# Nanobody variants against Bacillus subtilis YjqA

The nanobody covers a surface of YjqA, an uncharacterized Bacillus subtilis protein, formed by an N-terminal helix, a strand, and the C-terminal helix with the chain end beyond it. All structures and binding outcomes described here are computed predictions, not measurements.

Target sequence: MGFIDGLLGNASTLSTAAVQEELAHILLEGEKVEAAFKLVRDLIVFTDKRLILVDKQGITGKKTEFQSIPYKSISRFSVETAGRFDLDSELKIWISGAELPAVSKQFKKDESIYDIQKVLAAVCM

Starting nanobody: QLQLVESGGGLVQAGGSMRLSCAASRNIRDYVLGWHRQAPGKQRELVAKIVETFTWYADSVKGRFTISRDNTKNTVYLQMNSLKVEDTAVYYCAAIGYIGFQKYWGQGTQVTVSS

Residues are numbered sequentially along each chain, not by an antibody scheme.

## 1. Y98F and G100S

The Y98F/G100S mutant is predicted to bind about as well as the starting design, which is retained. In CDR3, Phe98 keeps the tyrosine's contact with target Lys118 and adds target Tyr114. Binder Gly100 grazes the target, whereas Ser100 makes no lasting contact.

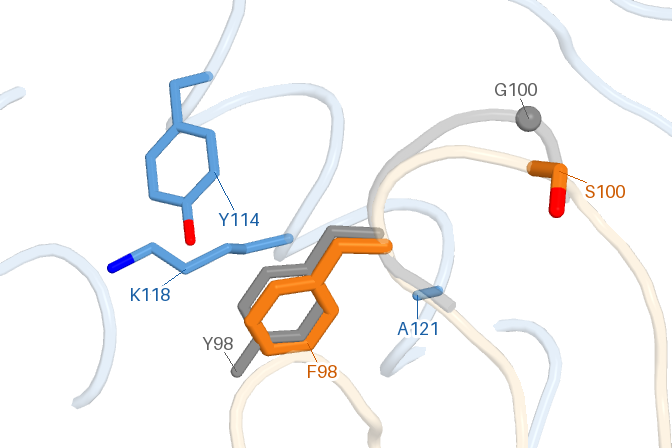
Y98F and G100S near target Tyr114, Lys118 and Ala121, with old side chains gray, new ones orange and target residues blue. Here and below, any dashes link polar atoms that lie close in one sampled model; some don't hold up in repeat predictions, and the text doesn't count them.

## 2. V32A, G97S and I99S

Following V32A, G97S and I99S, predicted binding improves, and all three swaps are carried forward. In CDR1, Val32 touches target Ala121, Ala122 and Met125, while the smaller Ala32 reaches only Ala121. Both new CDR3 serines make light contact, and binder Gly100 gains a backbone hydrogen bond with target Phe77. The loop may settle better against the strand, but no single swap can be credited.

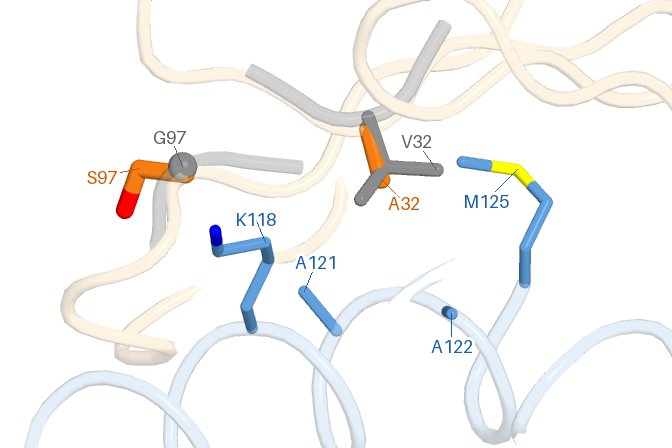
V32A and G97S near target Lys118, Ala121, Ala122 and Met125.

## 3. F54Y

The binder with F54Y is expected to match the best design so far, and the swap is not kept. Either ring at this CDR2 position rests against target Phe3, Gly6 and Leu7. Tyrosine adds a hydrogen bond to the Gly6 backbone, which may only replace bonding to water.

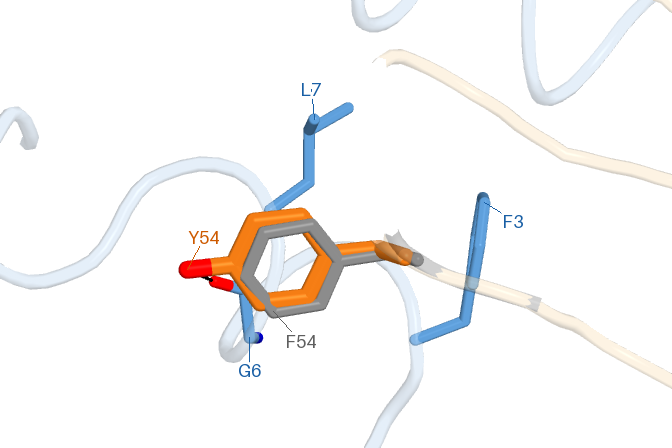
F54Y beside target Phe3, Gly6 and Leu7.

## 4. F54E

The F54E mutant is predicted to bind worse than the best design so far and is set aside. Glutamate meets the same target helix residues as phenylalanine. Farther away, binder Tyr98 loses its packing against target Lys118 and Ala121, and binder Gly100 loses its strand bond, so the cost may lie partly in CDR3.

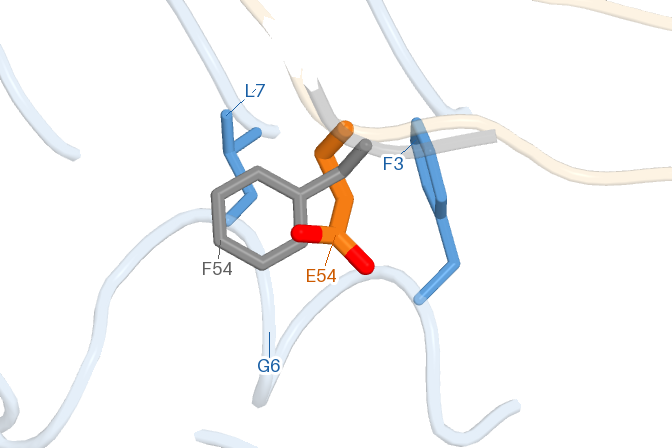
F54E beside target Phe3, Gly6 and Leu7.

## 5. F54E and G100S

Following F54E and G100S, modelled binding is about level with the best design so far, which stands. Binder Glu54 again lies on the N-terminal helix, and Ser100 lacks glycine's backbone bond with target Phe77. Comparison with mutant 4 suggests that G100S offsets the cost of F54E, perhaps because binder Phe101 now leans on target Ser75 and Arg76.

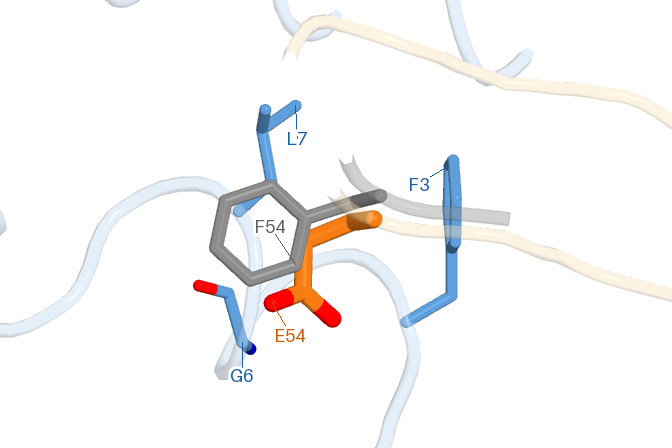
F54E with target Phe3, Gly6 and Leu7.

## 6. G34Y

The binder with G34Y is expected to bind far more weakly than the best design so far and is dropped. Gly34 in CDR1 sits just within reach of target Met125, and with tyrosine there the binder cannot be placed reliably. The large ring probably crowds the space that Met125 occupies.

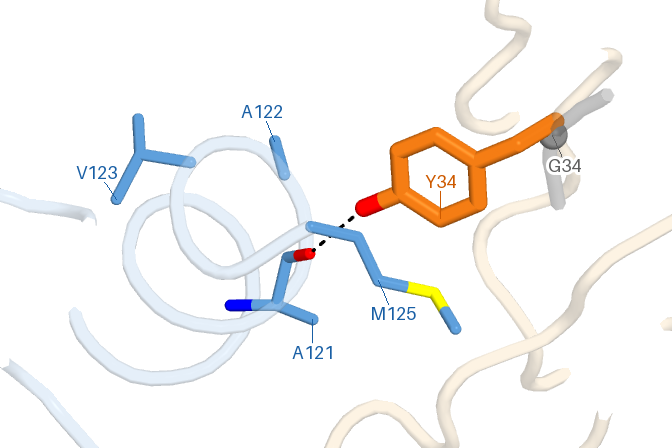
G34Y near target Ala121, Ala122, Val123 and Met125.

## 7. K49H, T55M and F101Q

The K49H/T55M/F101Q mutant is predicted to bind about as well as the best design so far and is not adopted. In CDR2, His49 preserves packing with target Phe3 and Met125 but trades lysine's hydrogen bond to the target Ala122 backbone for packing. Binder positions 55 and 101 remain peripheral. Binder Asp30 gains a salt bridge with target Arg84, and strand pairing moves from target Phe77 to Val79, so gains and losses may cancel.

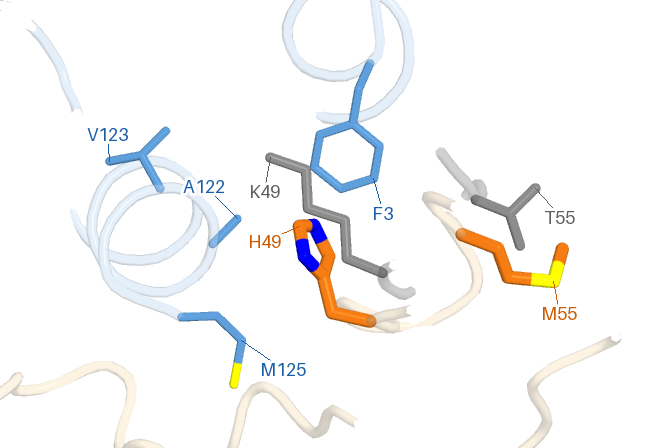
K49H and T55M near target Phe3, Ala122, Val123 and Met125.

## 8. Y98E and F101Q

Following Y98E and F101Q, predicted binding falls far below the best design so far, and both swaps are discarded. Binder Tyr98 covers target Lys118 and Ala121, whereas the mutant has no dependable bound arrangement. Because mutant 7 tolerates F101Q, replacing the ring at 98 with a charge is the likelier cause, although it is not tested alone.

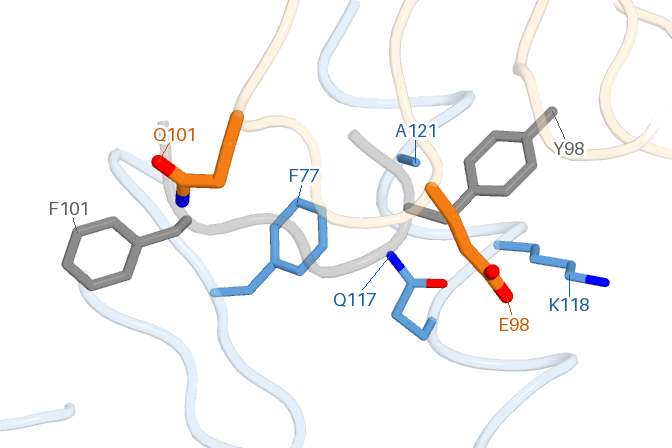
Y98E and F101Q near target Phe77, Gln117, Lys118 and Ala121.

## 9. T55I, W56L and S99D

The binder with T55I, W56L and S99D is expected to bind much less tightly than the best design so far, which is unchanged. In CDR2, Ile55 still only brushes target Phe3, and Leu56 offers that ring less surface than tryptophan. Binder Asp99 loses serine's light contact with the target strand, and hydrogen bonds to the backbones of target Phe77 and Met125 disappear. The smaller side chain at 56 and the new charge are both plausible causes.

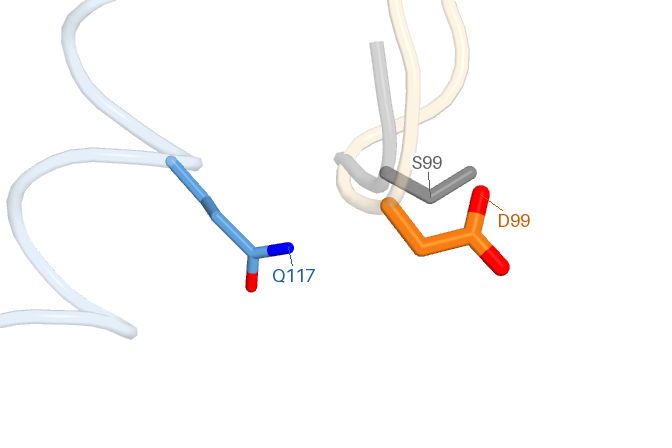
S99D beside target Gln117.

## 10. F54E and F101G

The F54E/F101G mutant is predicted to bind better and becomes the best design so far. Binder Glu54 keeps the helix contacts. Binder Phe101 only skims the strand, whereas Gly101 takes over the backbone bond with target Phe77 from Gly100. Since F54E alone is unfavorable, the gain points to F101G, whose flexibility may ease strand pairing.

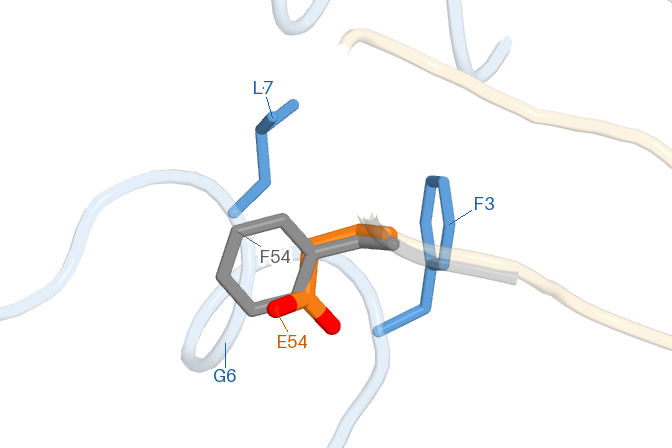
F54E against target Phe3, Gly6 and Leu7.

## 11. Y98F

Following Y98F, modelled binding surpasses the best design so far, and the swap is kept. With either ring, binder residue 98 covers target Lys118 and Ala121 and hydrogen bonds through its backbone to target Gln117. These unchanged contacts do not explain the gain, which is absent when the swap accompanies G100S in mutant 1.

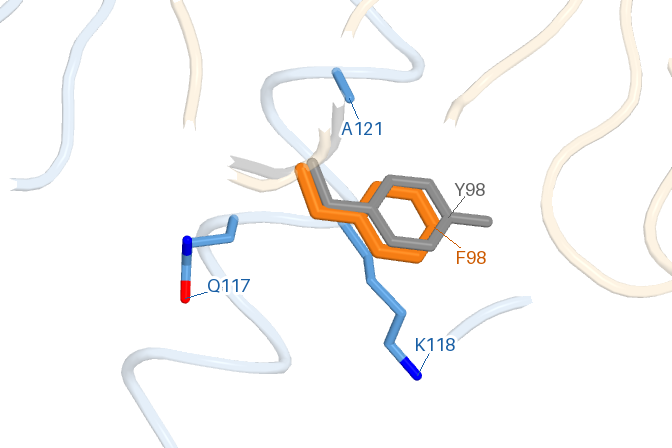
Y98F beside target Gln117, Lys118 and Ala121.

## 12. S99M

The binder with S99M is expected to bind about as tightly as the best design so far, so serine stays. Methionine retains the backbone hydrogen bond with target Val79 and adds packing against it. The extra nonpolar contact appears to contribute little.

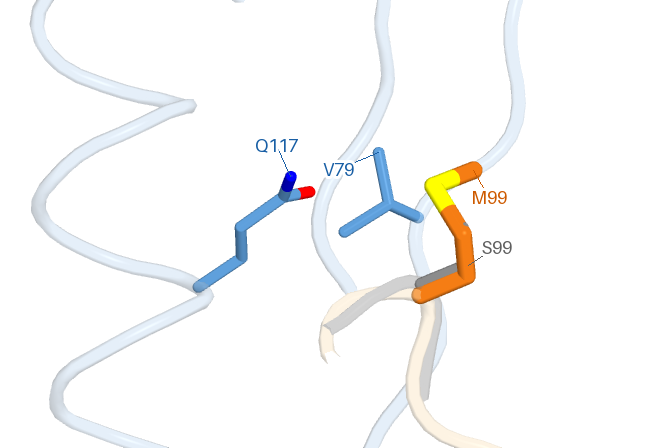
S99M near target Val79 and Gln117.

## 13. A32V and G100D

The A32V/G100D mutant is predicted to bind worse than the best design so far and is dropped. Binder Val32 regains target Ala122 and Met125, while Asp100, like glycine, hardly meets the strand. Binder Ile96 loses its packing with target Phe77, and Gly101 its bond to that residue. Either swap could be displacing CDR3.

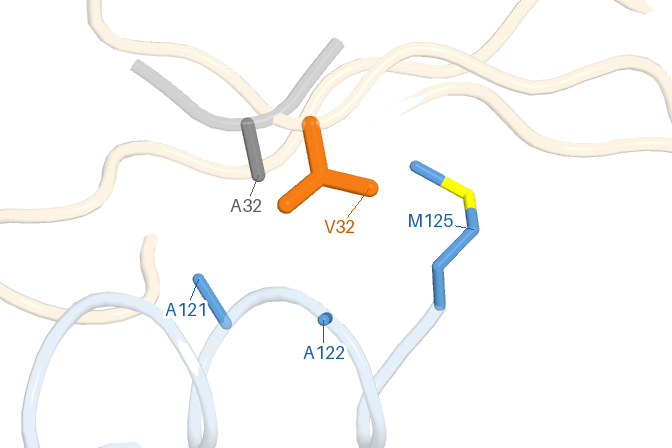
A32V near target Ala121, Ala122 and Met125.

## 14. E54I, S97A and G100N

Following E54I, S97A and G100N, computed binding is weaker than for the best design so far, and none is kept. Binder Ile54 and Ala97 retain their predecessors' contacts, and Asn100 stays peripheral. The same links to target Phe77 vanish as in mutant 13. Both mutants replace Gly100, suggesting that this version of the loop favors glycine there, though neither isolates that swap.

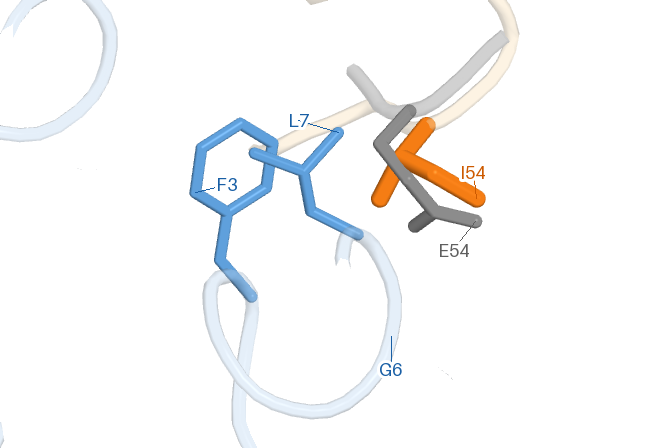
E54I beside target Phe3, Gly6 and Leu7.

## 15. K49F and I96G

The binder with K49F and I96G is expected to bind far less tightly than the best design so far and is rejected. Binder Lys49 contacts target Phe3, Ala122 and Met125, and binder Ile96 spans target Phe77, Ala121, Cys124 and Met125. With both replaced, no reliable complex emerges. Losing the central isoleucine, crowding by the new ring, or both could be responsible.

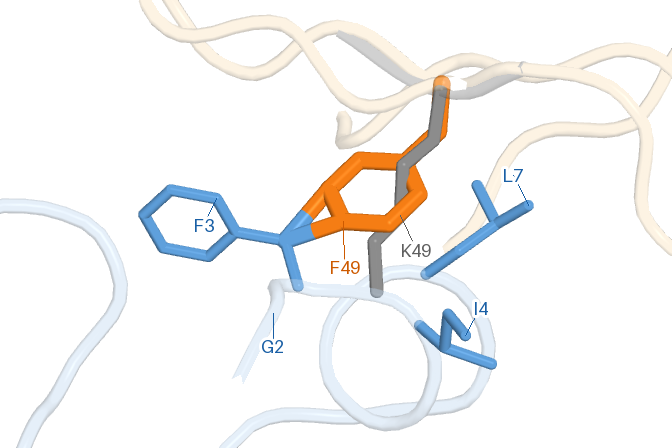
K49F near target Gly2, Phe3, Ile4 and Leu7, with the previous binder superimposed on the new pose.

## What the predictions favor

The best design overall is mutant 11, carrying V32A, F54E, G97S, Y98F, I99S and F101G. It is predicted to bind far better than the start, with moderate confidence in the modelled interface.

Final nanobody: QLQLVESGGGLVQAGGSMRLSCAASRNIRDYALGWHRQAPGKQRELVAKIVETETWYADSVKGRFTISRDNTKNTVYLQMNSLKVEDTAVYYCAAISFSGGQKYWGQGTQVTVSS

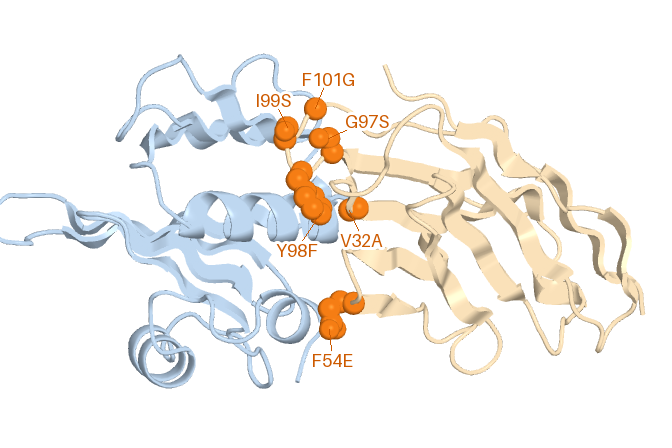
The final complex, with the target pale blue, the binder pale orange and side chains that differ from the start as orange spheres.

The predictions favor a binder that surrounds target Met125 with His36, Leu46, Lys49, Ala94, Ile96 and Lys103, with Gly34 apparently leaving room. Along the target's C-terminal helix, they favor an aromatic binder residue at 98, phenylalanine in the final loop, alongside a small Ala32 and a salt bridge from binder Glu52 to target Lys118. Nonpolar Val51 and Trp56 of the binder cover target Phe3, while binder position 54 accepts a ring or glutamate, depending on the CDR3 sequence.

The target strand is held largely through its backbone, with binder Ser99 pairing to target Val79 and binder Gly101 to target Phe77. Glycines at binder positions 100 and 101 seem to suit this arrangement.

The clearest change to avoid in the binder is bulk at 34. Acidic residues at 98 or 99, a smaller side chain at 56, and phenylalanine at 49 with glycine at 96 also accompany large predicted losses, although that evidence comes only from combined swaps.